The starting design was a 72-residue minibinder that laid two helices against a largely helical face of its target, the FAD assembly factor SdhE from the Terrabacteria group.

The target had this sequence: MVEVKFSLSRSEALVLFDWLSRFNETGDPAFADQAEERVLWDIEAFLERQLPEPFDPDYERLLATAREAVRDSTA

The binder began as: DEEYFRIAREIILIELDKLADEAIEALGIKDPRERRRFRRALFRLAYESMREYPDNPEIVIEELRAFVEEAQ

Co-folded model of the target and the binder:
């Protein structure tokens, strides 16, 4: 099976993980197919296991710093 | 110590996976969405417990066990 690989910065990964953990909780009906939902479940689980931040007492501060690093300063 | 935290996290994740697999099997949960929901509840509890007791992974593990036992 051929793998498709891409890279995220540590900050991007944390921001994406935090969003997915909230998004996947509600199960948004906007999916065109359950396969889309499965992919998002898999990405969430992968990020969770790669990041130490979910277990860190400073999680909210680390998330805020990551969001600042990723956020566009001008729209 | 950063290495100490990493080891504690690994220990918690290993036990979480064992508890989740055992509980899902014991409860007969077959639906993939319900299986994910159950496992996510354990991860959420682990996050909250570790943030409250960062130096005591054994407390985190006991809270996970209590959650699984109560669900059965």
């Amino acid at each position: 099976m051929v793998e498709v690989k891409f890279s995220l910065s540590r900050s991007e990964a944390l921001v994406l993980f935090d969003w997915l953990s909230r998004f996947n909780e509600t199960g948004d009906p906007a999916f065109a197919d359950q396969a889309e939902e499965r992919v998002l479940w898999d990405i969430e689980a992968f990020l969770e296991r790669q990041l130490p931040e979910p277990f860190d007492p400073d999680y909210e501060r680390l998330l805020a710093t990551a969001r600042e690093a990723v956020r566009d300063s001008t729209a | 110590d950063e290495e100490y935290f990493r080891i504690a996290r690994e220990i918690i994740l290993i036990e979480l996976d064992k508890l989740a697999d055992e509980a899902i099997e014991a409860l007969g949960i077959k639906d993939p969405r319900e299986r994910r929901r159950f496992r996510r509840a354990l991860f959420r509890l682990a996050y909250e417990s570790m943030r409250e007791y960062p130096d005591n992974p054994e407390i985190v593990i006991e809270e996970l066990r209590a959650f699984v036992e109560e669900a059965q």

None of these binders was made or assayed, and every structure and binding effect is a prediction.

From the binder's first helix, Arg9, Ile12 and Leu13 gathered around target Phe55, while Asp17 paired with target Arg49. The second helix set Arg33 and Arg36 against target Trp41, offered Arg40 and Arg44 to a group of target glutamates, and ran on toward target Pro57 and Tyr59.

The first step changed binder phenylalanine 43 to tyrosine, at a spot where the ring rested on target Glu48. Predicted affinity fell, and the starting design remained the current lead. The variant could not be placed on the target with confidence, so it is only a guess that the added hydroxyl was hard to accommodate.

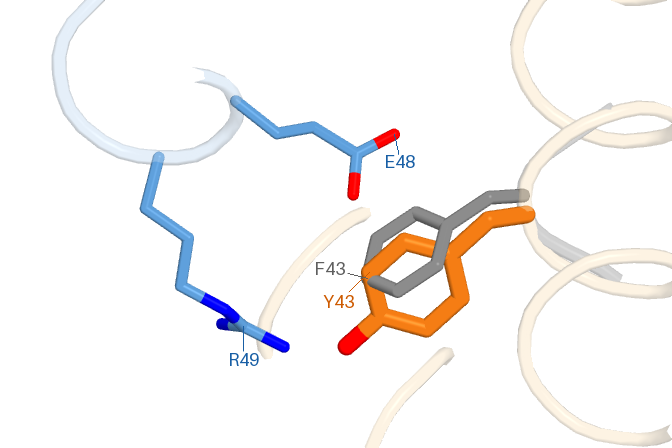
Phenylalanine 43 to tyrosine, overlaid on the earlier pose near target Glu48 and Arg49, with the old side chain gray, the new one orange and target residues blue. In every panel, a dashed line is a polar contact in that particular model; the description keeps to bonds found in a majority of the models.

Next came binder arginine 36 to isoleucine, replacing a side chain that lay against target Trp41. This was computed to be unfavorable and was dropped. Again no reliable pose emerged, though a short, branched residue may be a poor substitute for a long, charged one beside this acidic surface.

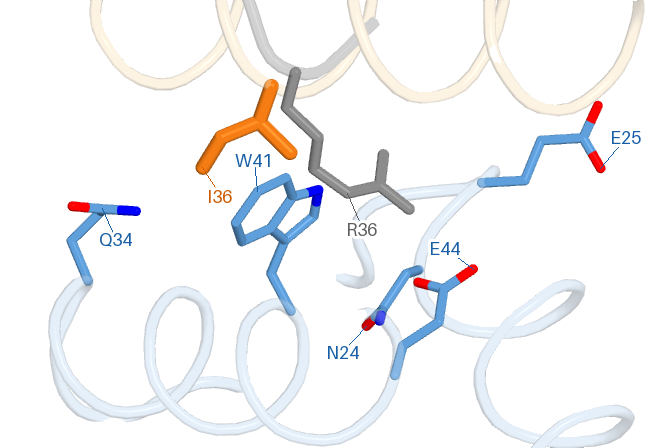
Arginine 36 to isoleucine, with target residues including Glu25, Trp41 and Glu44.

Binder Arg33 formed a salt bridge with target Glu37 and leaned on Trp41, and the third step took arginine 33 to methionine. Predicted affinity rose, making this the current lead. The methionine packed against target Glu37, Arg38 and Trp41, while binder Arg40 gained a hydrogen bond to the backbone of target Ser21 and a salt bridge to Glu25. A flexible, nonpolar chain probably covered this patch well without bringing positive charge near target Arg38.

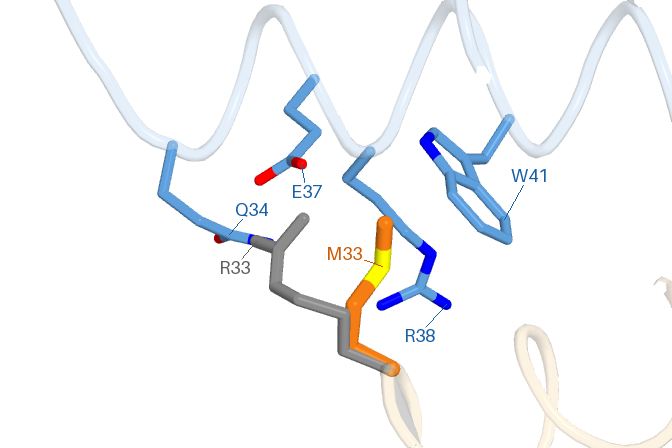
Arginine 33 to methionine beside target Glu37, Arg38 and Trp41, with the earlier binder overlaid on the new pose.

In that design, binder Arg36 touched target Trp41 and paired with Asp42, but sat close to the like charge of target Arg38. Changing arginine 36 to tyrosine gave a variant that was inferior by the score, so arginine stayed. The tyrosine packed against target Arg38 and hydrogen-bonded to Asp42. Relief from repulsion apparently did not repay the loss of the salt bridge and the tryptophan contact.

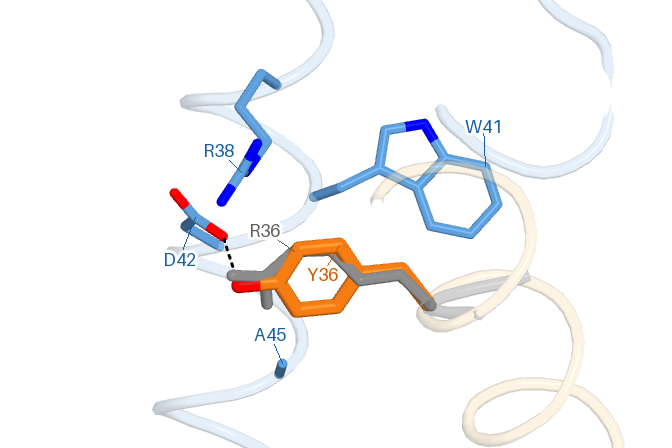
Arginine 36 to tyrosine, among target Arg38, Trp41, Asp42 and Ala45.

The following step changed binder proline 32 to tryptophan, where the proline only grazed target Arg38. The replacement was predicted to be roughly neutral and was not kept. The new ring did lie against Arg38, but binder Met33 lost its own contact with that residue, so one interaction may simply have replaced another.

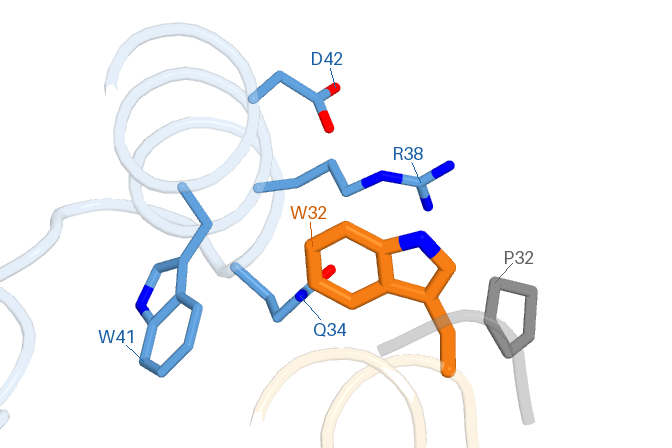
Proline 32 to tryptophan, near target Gln34, Arg38, Trp41 and Asp42.

Farther along the second helix, binder Tyr47 contacted target Phe17, Pro54 and Phe55. The replacement of tyrosine 47 to threonine was computed to be favorable and joined Met33 in the current lead. Threonine gave up Phe17 but held the other two contacts. Elsewhere, binder Leu13 reached target Arg49, and binder Arg36 paired with target Glu44. Perhaps the smaller side chain let the helices settle more comfortably.

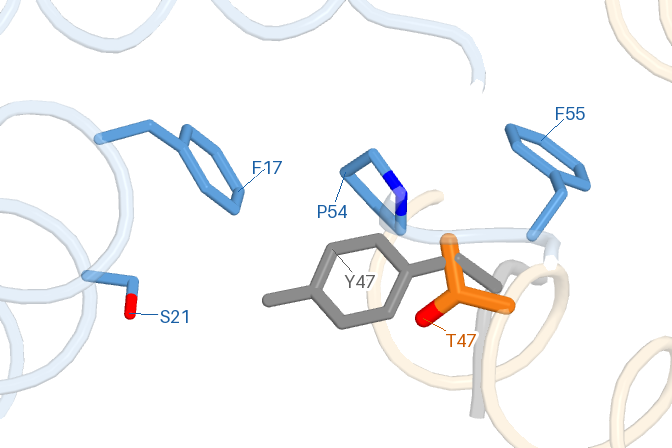
Tyrosine 47 to threonine, with target Phe17, Ser21, Pro54 and Phe55.

Binder Arg36 now lay across target Trp41 and Ala45 and bridged to Glu44 and Glu48. With arginine 36 to lysine, predicted affinity fell sharply, and the variant was set aside. Lysine still touched target Trp41, but paired with Asp42 and came close to the positive Arg38. Charge alone was evidently not enough, and the reach and broad hydrogen-bonding head of arginine may have mattered.

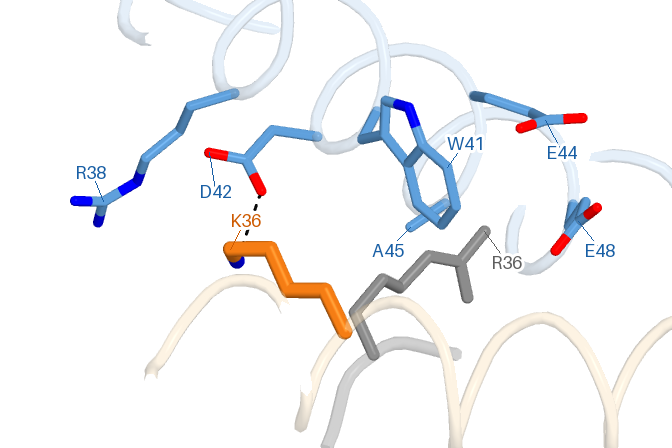
Arginine 36 to lysine, with target Arg38, Trp41, Asp42, Glu44 and Glu48.

One helical turn away, binder Arg40 packed against target Glu44 and formed a salt bridge with it. Arginine 40 to serine was predicted to be strongly deleterious and went no further. Serine managed only a hydrogen bond to Glu44, which suggested that this acidic patch called for a long, positive side chain.

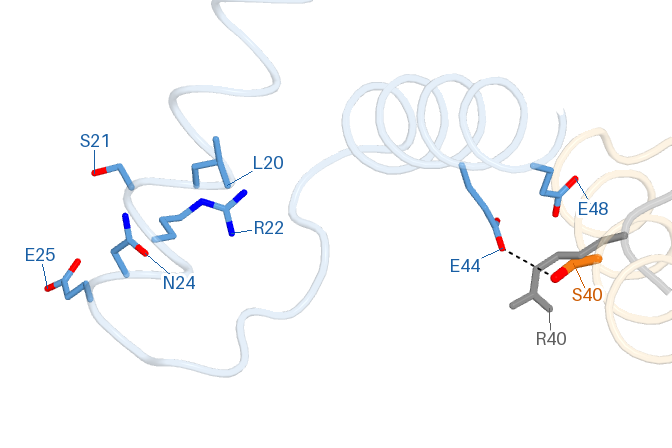
Arginine 40 to serine, facing target Ser21, Glu25, Glu44 and Glu48.

The ninth step took binder alanine 46 to leucine, enlarging a residue that touched target Phe55. The result was inferior by the score, and alanine was retained. Leucine also touched Phe55, but binder Phe5 lost its contacts with target Pro52, Phe55 and Asp56. The extra bulk may have crowded a neighbor out of an already occupied site.

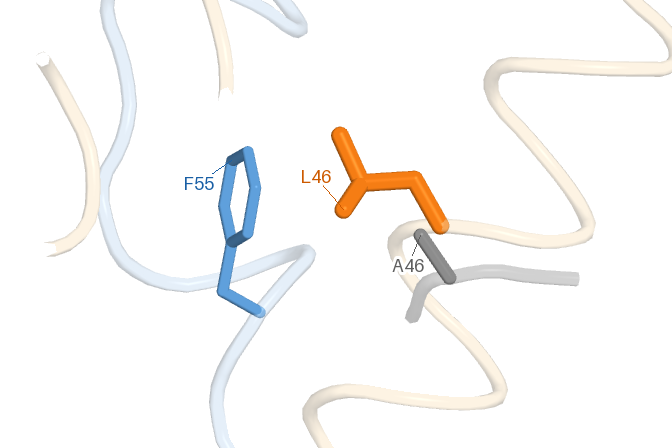
Alanine 46 to leucine, beside target Phe55.

On the binder's first helix, aspartate 17 to alanine removed the salt-bridge partner of target Arg49. Predicted affinity hardly moved, and the current lead kept its aspartate. Alanine made no lasting contact with the target, while binder Arg36 switched from target Glu44 and Glu48 to Asp42. The bridge to Arg49 thus seemed dispensable in this design, as exposed salt bridges often are.

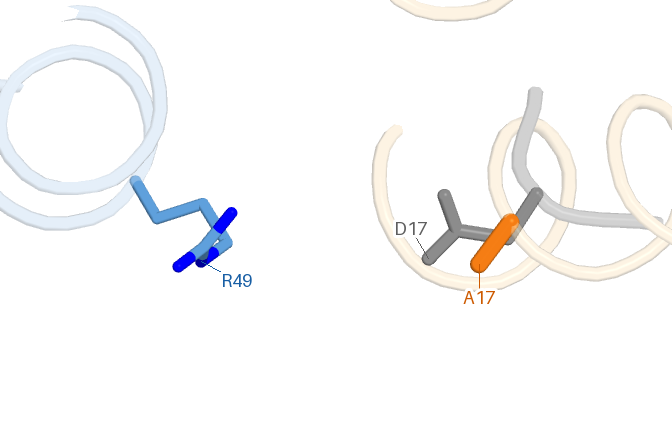
Aspartate 17 to alanine, opposite target Arg49.

Its binder neighbor Leu16 only brushed target Arg49. Leucine 16 to histidine was predicted to be beneficial and was carried forward. Histidine made equally little contact, so nothing local explained the gain. Elsewhere, binder Arg40 came onto target Trp41, which may have helped. Binder Arg36 also switched to target Asp42, but the same switch had accompanied the neutral step just before.

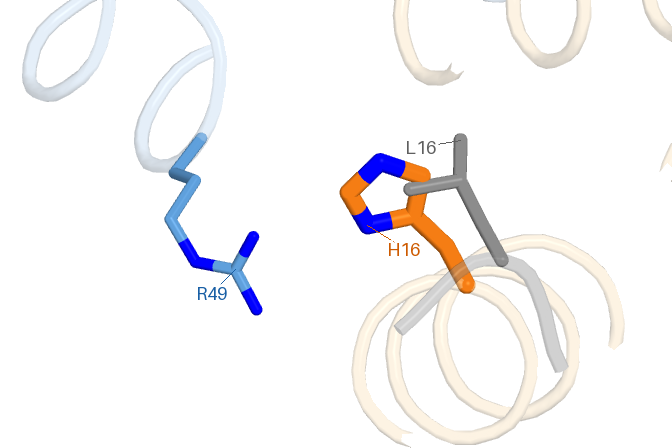
Leucine 16 to histidine, near target Arg49.

Binder arginine 36 to tyrosine then came up in this new background, with the arginine on target Trp41, paired with Asp42 and close to Arg38. It was computed to be highly unfavorable and was discarded. This time tyrosine kept the Trp41 contact and hydrogen-bonded to target Glu44. Both tyrosine variants lacked a salt bridge here, making that a likelier shared cause than lost packing.

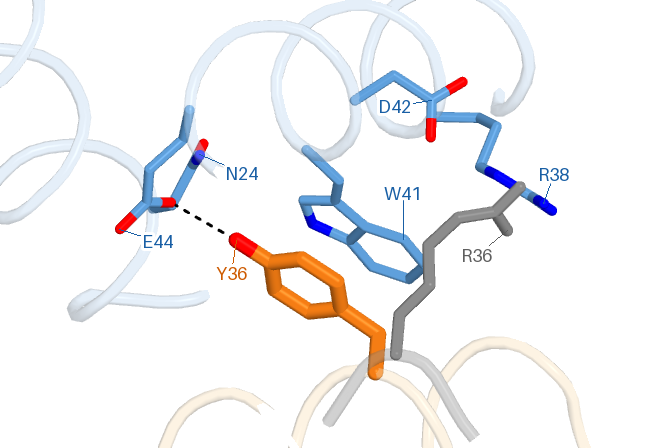
Arginine 36 to tyrosine, with target Arg38, Trp41, Asp42 and Glu44.

The next step returned binder methionine 33 to arginine, where the methionine had been resting on target Glu37 and Trp41. Predicted affinity fell, so methionine stayed. Arginine recovered its salt bridge to Glu37 but did not pack against the tryptophan. Both directions of this exchange suggested that nonpolar coverage was worth more here than an ion pair.

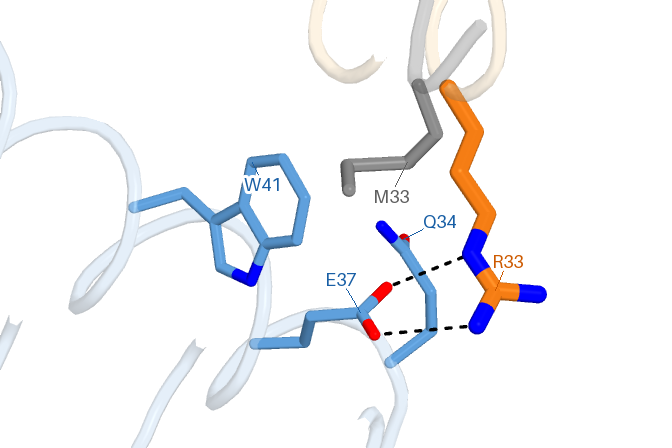
Methionine 33 to arginine, beside target Gln34, Glu37 and Trp41.

By now binder Arg40 bridged target Glu25 and Glu44, hydrogen-bonded to the Ser21 backbone and lay against Trp41. Arginine 40 to glutamine proved inferior by the score and was not adopted. Glutamine kept the Trp41 contact and hydrogen-bonded to target Glu44 and Glu48. As with serine, neutral hydrogen bonds seemed unable to stand in for a positive charge among these carboxylates.

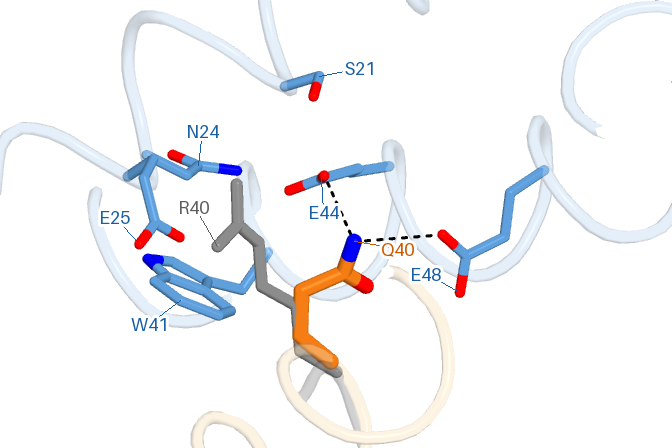
Arginine 40 to glutamine, among target Ser21, Glu25, Trp41, Glu44 and Glu48.

Binder leucine 13 to isoleucine moved the branch point of a side chain that touched target Phe55. The variant was superior by the score and became the current lead. Isoleucine held the same contact, while binder Arg9 gained a hydrogen bond to the backbone of target Gln50 and binder Thr47 reached target Glu48. The altered shape may have improved the seating of the surrounding interface.

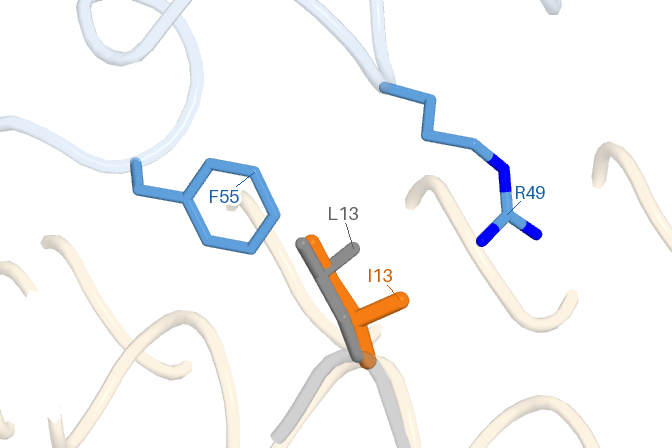
Leucine 13 to isoleucine, with target Arg49 and Phe55.

Binder Asp17 was still paired with target Arg49 when a step changed aspartate 17 to asparagine. Predicted affinity fell steeply, and the replacement was rejected. Asparagine found no stable partner, the binder shifted, and binder Arg9 lost its hydrogen bonds to the backbone of target Arg49 and Gln50. Since alanine had been tolerated, albeit in an earlier design, the missing salt bridge alone was a weak explanation. The altered pose may have cost more.

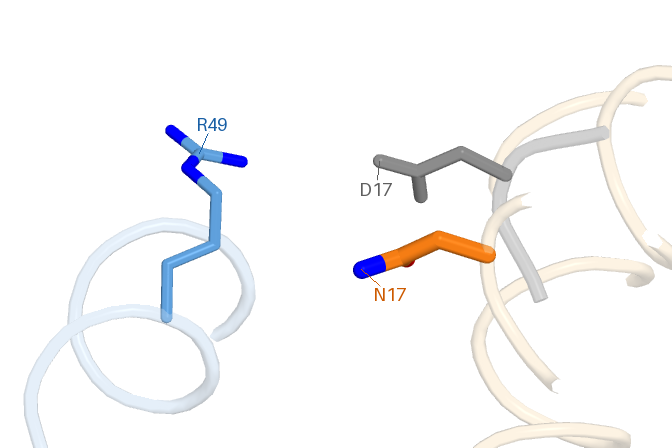
Aspartate 17 to asparagine, opposite target Arg49.

In the current lead, binder Arg9 made those backbone hydrogen bonds and also lay along target Pro52 and Phe55. Arginine 9 to histidine was predicted to be severely deleterious and was not kept. Of those contacts only Phe55 remained, and binder Ile13 and Thr47 lost their packing with target Phe55 and Glu48, respectively. Histidine was probably too short to reach the backbone and anchor the first helix.

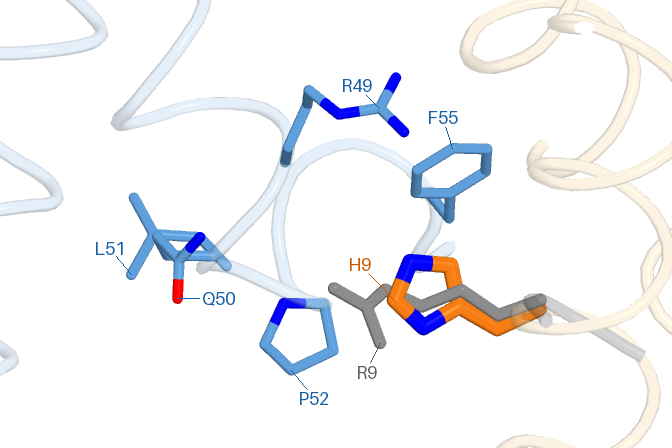
Arginine 9 to histidine, with target Arg49, Gln50, Pro52 and Phe55.

The best design overall therefore carried four replacements: leucine 13 to isoleucine, leucine 16 to histidine, arginine 33 to methionine and tyrosine 47 to threonine. It was far superior to the start by the score, and its interface was predicted with confidence.

Its sequence was: DEEYFRIAREIIIIEHDKLADEAIEALGIKDPMERRRFRRALFRLATESMREYPDNPEIVIEELRAFVEEAQ

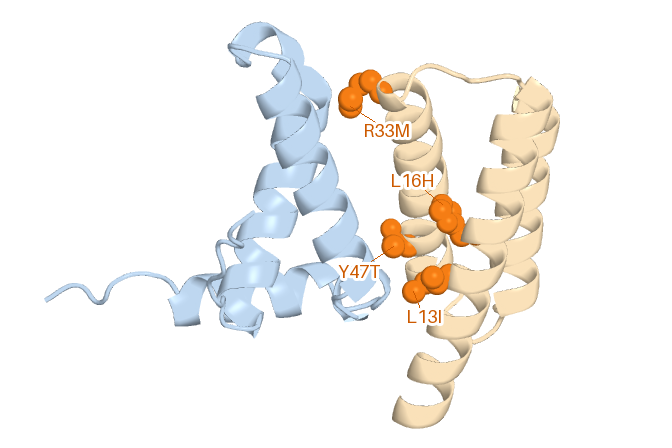
The whole final complex, with the target pale blue, the binder pale orange and the side chains that differ from the start as orange spheres.

Taken together, the predictions favored a binder that covered target Trp41 and Phe55 and supplied arginines to the acidic residues nearby. Around Trp41, they preferred flexible, nonpolar methionine at binder position 33 and arginine at both 36 and 40, within reach of target Asp42, Glu25 and Glu44. Around Phe55, they favored binder Arg9 bonded to the target backbone, isoleucine at 13, and compact alanine and threonine at 46 and 47. Binder Phe5, Phe43, Met50 and Arg51 completed that patch, though of these only Phe43 was varied. Histidine was preferred to leucine at binder position 16 for unclear reasons, and position 17 accepted aspartate or alanine. The changes to avoid in the binder, as computed, were giving up the arginines at 9, 36 or 40, even for lysine at 36, adding bulk at 46, and placing tyrosine at 43 or asparagine at 17.